Designing a nanobody against an actinomycete DUF721 protein

A helical protein surface that mixes acidic and nonpolar side chains poses a chemical problem. A binder must cover the nonpolar groups while finding partners for any charges it strips of water. The target here, a DUF721 domain-containing protein from Actinomycetota, presents such a surface, and the binder is a 123-residue nanobody. Every structure described is a prediction, and every verdict on binding comes from scoring those predicted interfaces, not from measurement.

Target sequence: MSRRAPRPLTAALDSLTAGLAPPGLIAEVQRVWRDAVGAEVARVASPVSERDGTVTVVCESATWAQELELLGPTLAEALNARLRTARVRGLRCRVQR

Starting nanobody: QVQLVESGGGLVQAGGSLRLSCAASGSLSRVVLMGWYRQAPGKERELVAAIASDGGTKYADSVKGRFTISRDNAKNTVYLQMNSLKPEDTAVYYCNFKDIDDGPTSSTLYSYWGKGTPVTVSS

Here is the predicted structure of the unmutated complex.
Amino acid sequence: MSRRAPRPLTAALDSLTAGLAPPGLIAEVQRVWRDAVGAEVARVASPVSERDGTVTVVCESATWAQELELLGPTLAEALNARLRTARVRGLRCRVQR
Amino acid sequence: QVQLVESGGGLVQAGGSLRLSCAASGSLSRVVLMGWYRQAPGKERELVAAIASDGGTKYADSVKGRFTISRDNAKNTVYLQMNSLKPEDTAVYYCNFKDIDDGPTSSTLYSYWGKGTPVTVSS
Repeated sequence: MSRRAPRPLTAALDSLTAGLAPPGLIAEVQRVWRDAVGAEVARVASPVSERDGTVTVVCESATWAQELELLGPTLAEALNARLRTARVRGLRCRVQR
Repeated sequence: QVQLVESGGGLVQAGGSLRLSCAASGSLSRVVLMGWYRQAPGKERELVAAIASDGGTKYADSVKGRFTISRDNAKNTVYLQMNSLKPEDTAVYYCNFKDIDDGPTSSTLYSYWGKGTPVTVSS
């Protein structure tokens, strides 16, 4: 767990399975997130899950969630440009509790 | 350096109208979002309206149907038409532009704020 102050417990499971199976889409999105959206956005918003190409992002504030949803197509394009396969269809944003 | 200049604020009676403008100067790469925010004394800054480069819009519930956001991309200018103004609309109004600068390995999103233009709606 050495590299995961902001990471969930699931990162320990990732280390057990490294190199055995291809990473899922959410793991790839998390890997490219900061480069795709920039450091400012990455500090206040984190991708936490994916279903059917829709990435769920948790944001620090309602304002960021509103803005990121409106930027959804732009951010999806930026993510897909950095992924091996372009599988992100959109973003769904929630405010962190 | 990028500077945003708001204009069009002032004092107006309830039921009246104002049109806010915000023009950007300086070098922008790819403006993806333009928005208007407001802050009343003692309150947090809130989103009033935003418009994305693809034309998508979002409005606060309290202004929906009364305010209209629009843009002129050739002039890097965003407008807010404020109709049927209420005393509750009294605040300092700020514009914000979000600009994406694409690098060879990473993109950077920059957020630029205007200095604000006060709007006072009297009874």

Residues are numbered sequentially along each chain, without an antibody numbering scheme. In the starting model, the nanobody's Val32 and Leu33 (CDR1) and Ala52 (CDR2) cover the target's Leu70 and Leu71. Framework Tyr37 and CDR3 Lys98 engage target Glu67, while further along CDR3, Ser106 and Ser107 meet target Asp35. Each design is compared with the baseline, the best sequence so far, and every replacement is in the nanobody.

Design 1. The predicted grip of the D102V variant on the target tightens greatly. Neither aspartate nor valine at this CDR3 position makes a steady target contact, and the gains appear elsewhere. Nanobody Arg30 forms a salt bridge with target Glu77, the Gly103 backbone hydrogen-bonds to target Arg82, and Ser107 bonds to the backbone of target Ala36. Removing a negative charge near an acidic surface may let the loop settle better, though the contacts do not establish this. D102V enters the baseline.

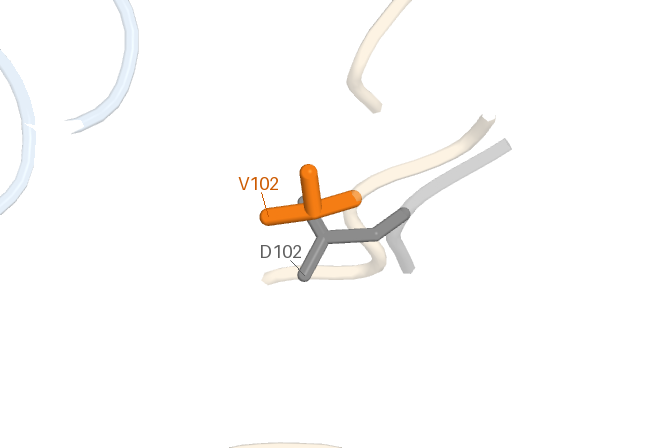
D102V, with no target residue close enough to be drawn; close-ups show the old side chain in gray, the new one in orange and target residues in blue. Each close-up shows one of several predicted models, with close polar atoms joined by dashes; the description keeps to bonds found in a majority of the models.

Design 2. Under K58N, predicted affinity for the target goes down. Lys58 in CDR2 lies against target Gln66 and Leu70 and forms a salt bridge with Glu69. Asparagine, shorter and neutral, keeps only the Leu70 contact. The position appears to need both the reach and the charge of lysine, so Lys58 stays.

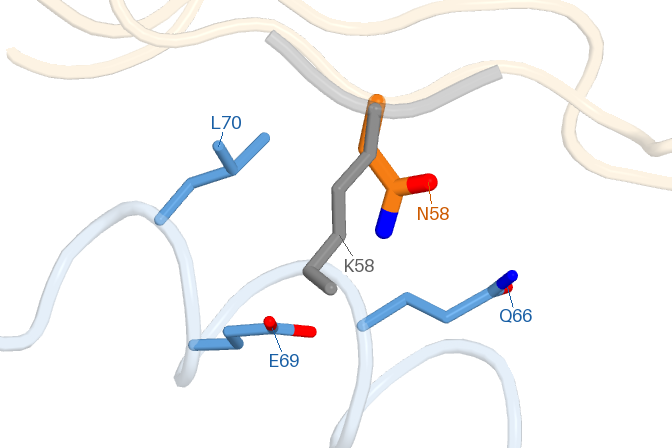
K58N beside target Gln66, Glu69 and Leu70.

Design 3. Binding is modelled for R30H, which neither helps nor hurts. Histidine at this CDR1 position gives up the salt bridge to target Glu77 and finds no steady partner. In CDR3, Ile100 and Val102 gain contacts with target Leu75 and Ala78, Leu109 trades target Val41 for Glu40, and Lys98 fits less closely against Glu67. Either these shifts compensate or the salt bridge is worth little, as is common for ion pairs exposed to water. The baseline is unchanged.

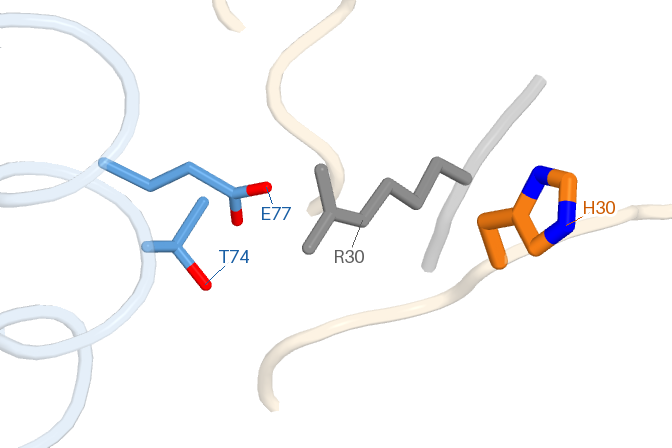
R30H with target Thr74 and Glu77.

Design 4. Engineered into the baseline, T105D preserves predicted binding. Threonine and aspartate at this CDR3 position both merely graze target Asp35 and Arg82, and nanobody Ile100 moves closer to target Thr74. The new carboxylate forms no salt bridge with Arg82, so the side chain seems too peripheral to matter much. Thr105 is kept.

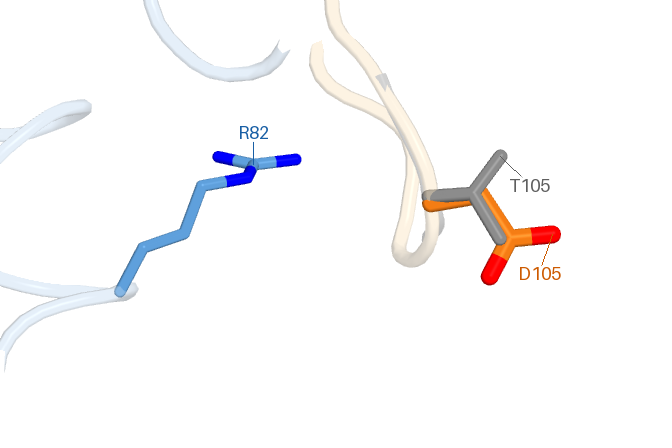
T105D near target Arg82.

Design 5. The modelled grip of the I100T variant loosens. Either residue at this CDR3 position only brushes target Thr74, but the rest of the loop suffers. Ser106 and Ser107 lose their hold on target Asp35, and Leu109 leaves target Val41. A larger nonpolar residue at position 100 may help support the loop's binding conformation, even with little direct contact. Ile100 remains.

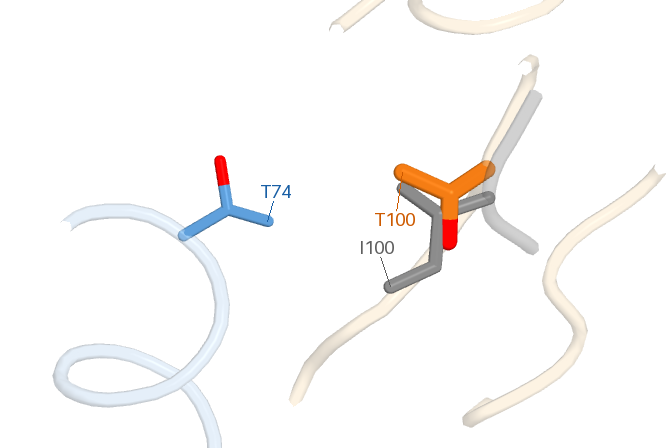
I100T next to target Thr74.

Design 6. Under G56W, computed affinity goes down. Gly56 in CDR2 scarcely reaches target Leu70, whereas tryptophan rests against both Glu69 and Leu70. The added contact does not explain the decline. One possibility is that the ring shields the Glu69 carboxylate from water without offering a compensating charge. The replacement is dropped.

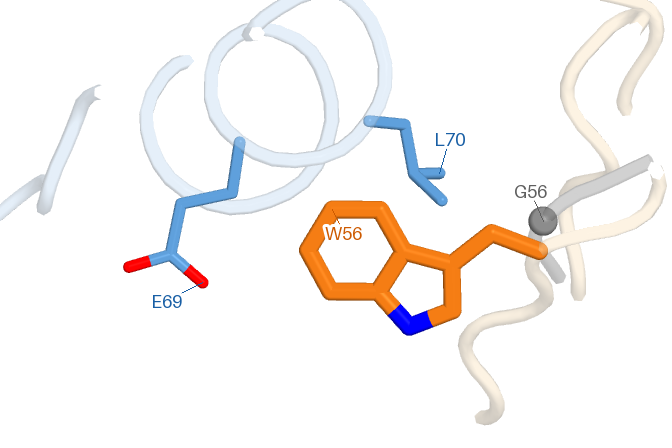
G56W against target Glu69 and Leu70.

Design 7. Binding is computed for L33P, which hurts it severely. Leu33 in CDR1 spans target Glu67, Leu70 and Leu71. Proline reaches only Leu71, and the neighboring Val32 loses its own contact with that residue. New contacts from nanobody Ala50, Asp54 and Lys98 do not make up the difference. Proline probably leaves the nonpolar patch poorly covered, and its ring may also distort the backbone. Leu33 stays.

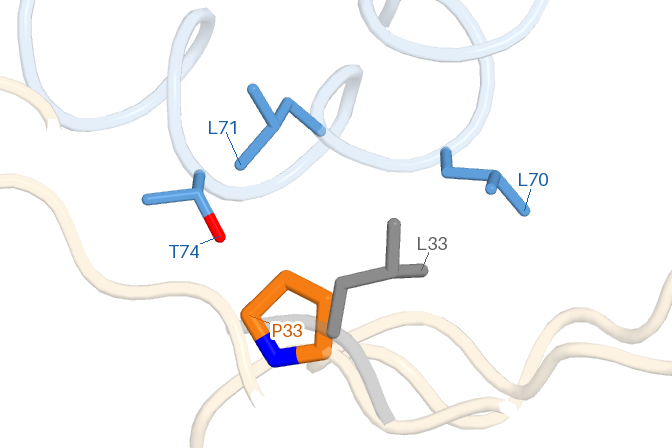
L33P with target Leu70, Leu71 and Thr74, the old binder superimposed on the new pose.

Design 8. Introduced into the baseline, K98N sharply weakens predicted binding. Lys98 in CDR3 lies along target Glu67 and forms a salt bridge with it. With asparagine, the model cannot place the nanobody reliably, so no new contacts can be read. A short, neutral amide cannot reproduce the ion pair, which suggests that this pairing anchors the complex. Lys98 is retained.

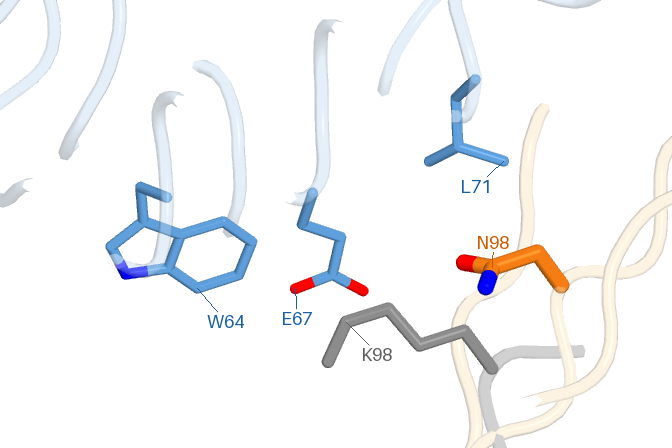
K98N with target Trp64, Glu67 and Leu71.

Design 9. The predicted grip of the D54E variant neither tightens nor loosens. Asp54 in CDR2 makes only glancing contact with target Pro73. The longer glutamate brings its negative charge near target Glu77, with no evident penalty, perhaps because water screens the charges at this edge of the site. The baseline keeps Asp54.

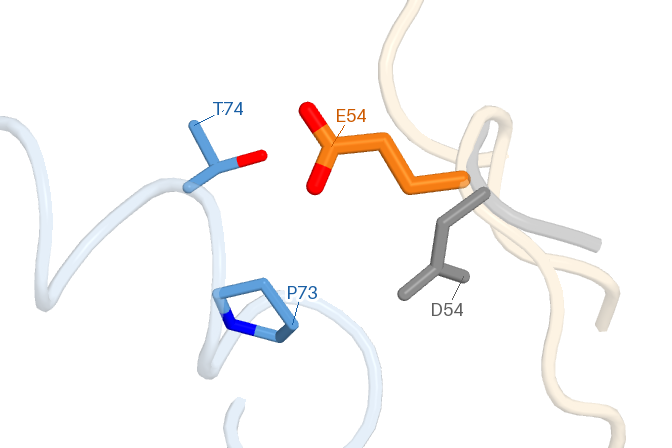
D54E near target Pro73 and Thr74.

Design 10. Under K98R, predicted affinity falls steeply. Arginine keeps the salt bridge to target Glu67 and adds one to Glu40, but the nanobody shifts on the target. Its Leu47, Gly103 and Ser106 lose their respective contacts with target Gln66, Arg82 and Asp35, while Ile100 and the Ser107 backbone find new ones with Thr74 and Arg82. Read alongside K98N, this suggests that position 98 needs the shape of lysine as well as its charge. Lys98 stays.

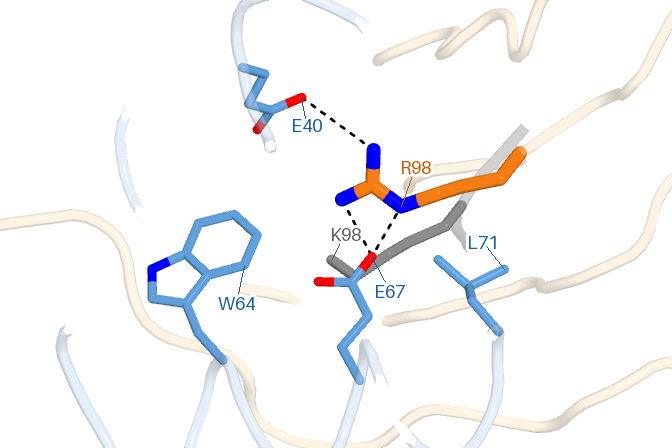
K98R among target Glu40, Trp64, Glu67 and Leu71.

Design 11. Binding is modelled for S107A, which hurts it. Ser107 in CDR3 pairs its backbone with that of target Asp35 and also hydrogen-bonds to the Ala36 backbone. Alanine preserves the backbone pairing but has no hydroxyl for the bond to Ala36. Nanobody Leu109 also leaves target Val41, although Ile100 gains contact with Thr74. The hydroxyl appears to help fasten this stretch of the loop, and serine is kept.

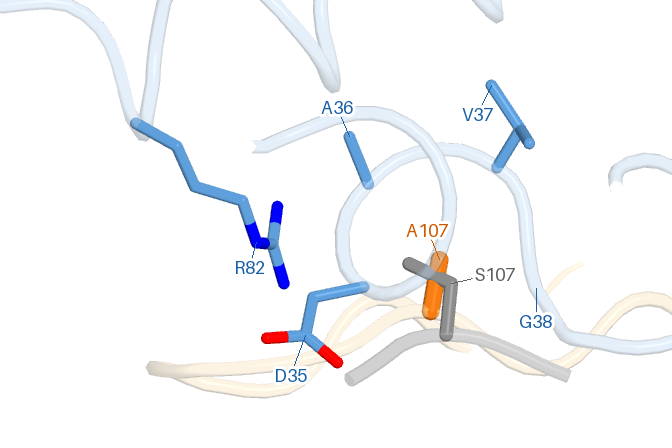
S107A beside target Asp35, Ala36, Val37, Gly38 and Arg82.

Design 12. Built into the baseline, S107H greatly loosens predicted binding. Histidine abandons target Asp35 and Ala36, lying instead against Glu77, Ala78 and Ala81 with a backbone bond to Arg82. Nanobody Ser106, Gly103 and Ala52 lose their contacts with target Asp35, Arg82 and Leu70, while Lys98 gains one with Leu71. The ring is probably too large for the niche that serine occupies. Ser107 again remains.

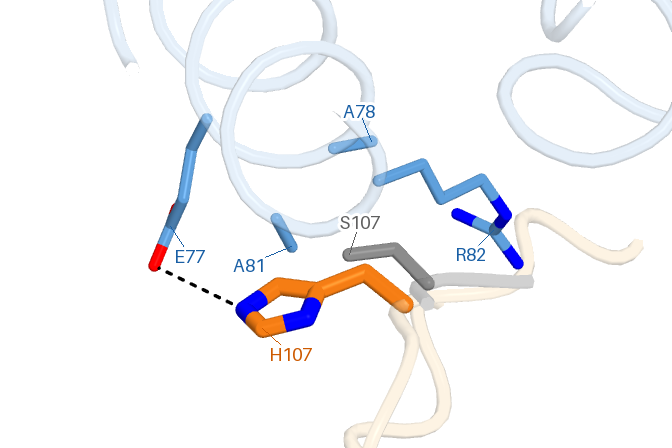
S107H with target Glu77, Ala78, Ala81 and Arg82, the old binder superimposed on the new pose.

Design 13. The computed grip of the variant combining R30K, G56R and P104I tightens. In CDR2, Arg56 lies over target Leu70 and Pro73 and hydrogen-bonds to the backbone of Glu69 and Leu70. Unlike tryptophan, arginine offers a flexible chain ending in charged hydrogen-bond donors, well suited to backbone carbonyls on an acidic helix. In CDR3, Ile104 makes a backbone bond to target Arg82, which proline only grazed. In CDR1, Lys30 lacks the Glu77 salt bridge. Elsewhere, Ile100 gains contact with target Leu71 and Thr74 and Leu47 with Thr63, while Lys98 sits less snugly against Glu67. No replacement can be credited separately, and all three enter the baseline.

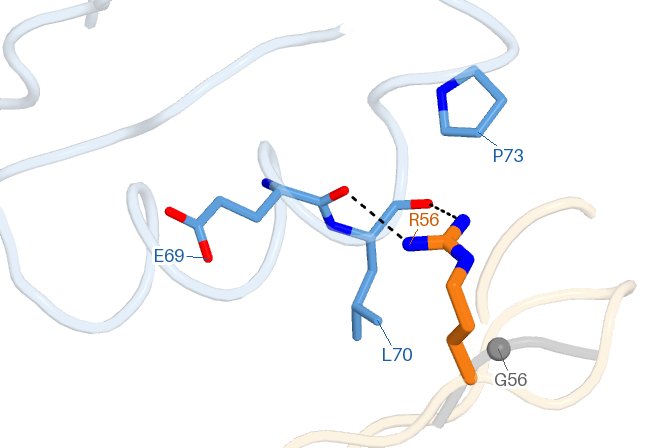
G56R with target Glu69, Leu70 and Pro73.

Design 14. Under I100F, predicted affinity goes up. In the current baseline, Ile100 contacts target Leu71, Thr74 and Leu75. Phenylalanine gives up Leu71 but keeps the others and extends to Val37 and Ala78. Nanobody Val102 loses contact with Ala78, and Leu47 with target Thr63. The ring seems to fill a largely nonpolar hollow between target helices, consistent with the poorer result for the small, polar threonine. I100F is carried forward.

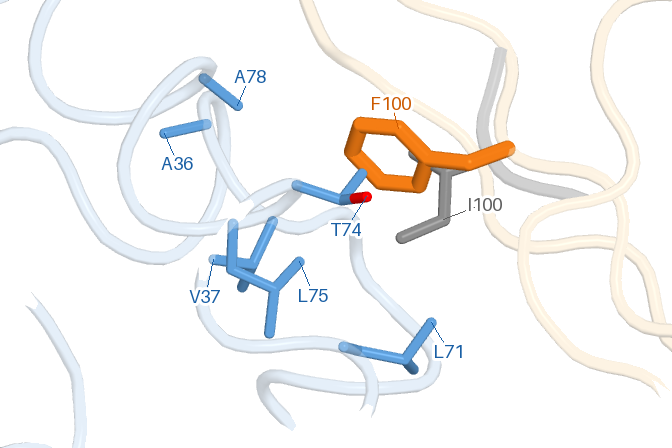
I100F among target Ala36, Val37, Leu71, Thr74, Leu75 and Ala78.

Design 15. Binding is computed for R56M, S106R and S107R together, which hurt it badly. Met56 cannot make arginine's hydrogen bonds and only skims target Leu70. Arg106 leaves target Asp35 and just brushes Ala39. Arg107 loses the bonds to Asp35 and Ala36 and brings its positive charge near target Arg82, which in turn loses its bonds to the backbone of nanobody residues 103 to 105. The blame cannot be divided, but adding positive charge does not guarantee a gain even on an acidic target. None of these replacements is kept.

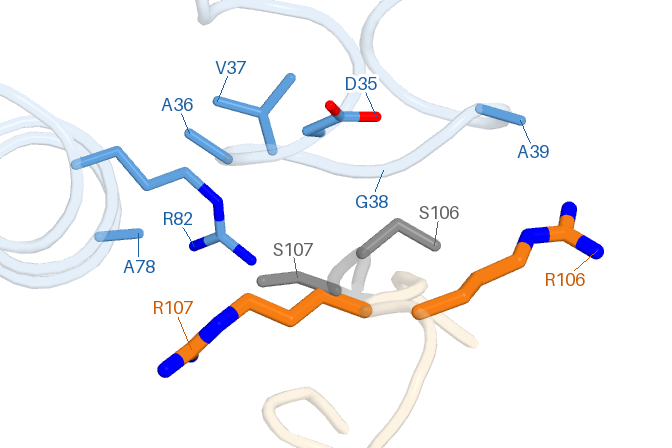
S107R and S106R with target residues Asp35 to Ala39, Ala78 and Arg82.

Design 16. Engineered into the baseline, the combination of L33F, F100Y and S107F greatly loosens predicted binding. Phe33 contacts the same target residues as leucine. Tyr100 retains target Thr74 and Ala78 but loses Val37 and Leu75, perhaps because its hydroxyl suits the hollow poorly. Phe107, much like histidine, leaves target Asp35 and Ala36 for Ala78, Ala81 and Arg82. The pose shifts, and although nanobody Tyr37, Leu47 and Lys98 gain contacts, Val32, Arg56 and Gly103 lose theirs with target Leu71, Pro73 and Arg82. The resemblance to S107H makes Phe107 a suspect, but no replacement is isolated. The baseline stands.

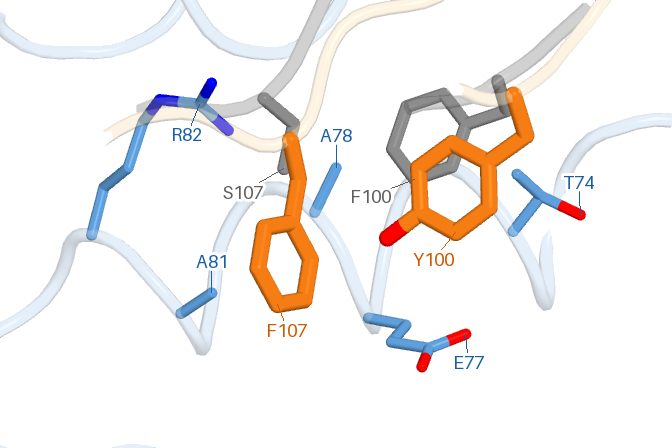
S107F and F100Y with target Thr74, Glu77, Ala78, Ala81 and Arg82, the old binder superimposed on the new pose.

The best overall is design 14, carrying R30K, G56R, I100F, D102V and P104I. Its interface is modelled with confidence, and it is predicted to bind far better than the starting nanobody.

Final nanobody: QVQLVESGGGLVQAGGSLRLSCAASGSLSKVVLMGWYRQAPGKERELVAAIASDGRTKYADSVKGRFTISRDNAKNTVYLQMNSLKPEDTAVYYCNFKDFDVGITSSTLYSYWGKGTPVTVSS

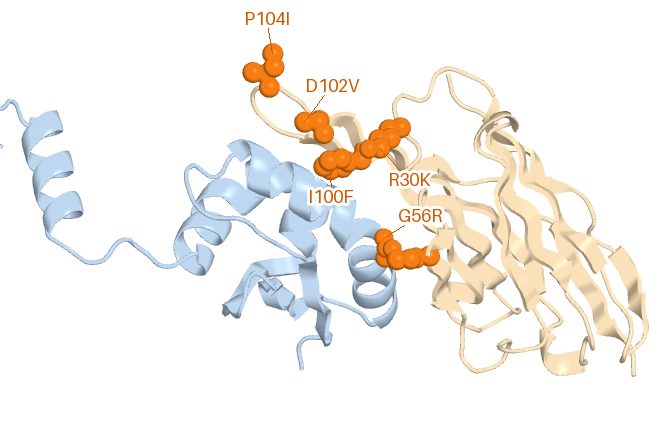
The whole final complex, with the target in pale blue, the nanobody in pale orange and side chains that differ from the start as orange spheres.

The predictions favor a binder that covers this target's nonpolar patches and places positive charges precisely. Nanobody Leu33, with Val32 and Ala52, covers target Leu70 and Leu71, and Phe100 fills the hollow lined by target Val37, Thr74, Leu75 and Ala78. Lysine is preferred at position 98 for target Glu67 and at position 58 for Glu69. Arginine at 56, tested only in combination, supplies donors to the target backbone. CDR3 fares best with valine rather than aspartate at 102, the backbone of residues 103 to 105 against target Arg82, and a small hydroxyl-bearing serine at 107 beside target Asp35 and Ala36. Positions 30, 54 and 105 tolerate the single replacements tried.

The models disfavor proline at 33, tryptophan at 56, asparagine at 58, asparagine or arginine at 98, threonine at 100, and either loss of the hydroxyl or added bulk at 107. A new contact or salt bridge is not expected to help if it displaces the interactions that hold CDR3 against the target.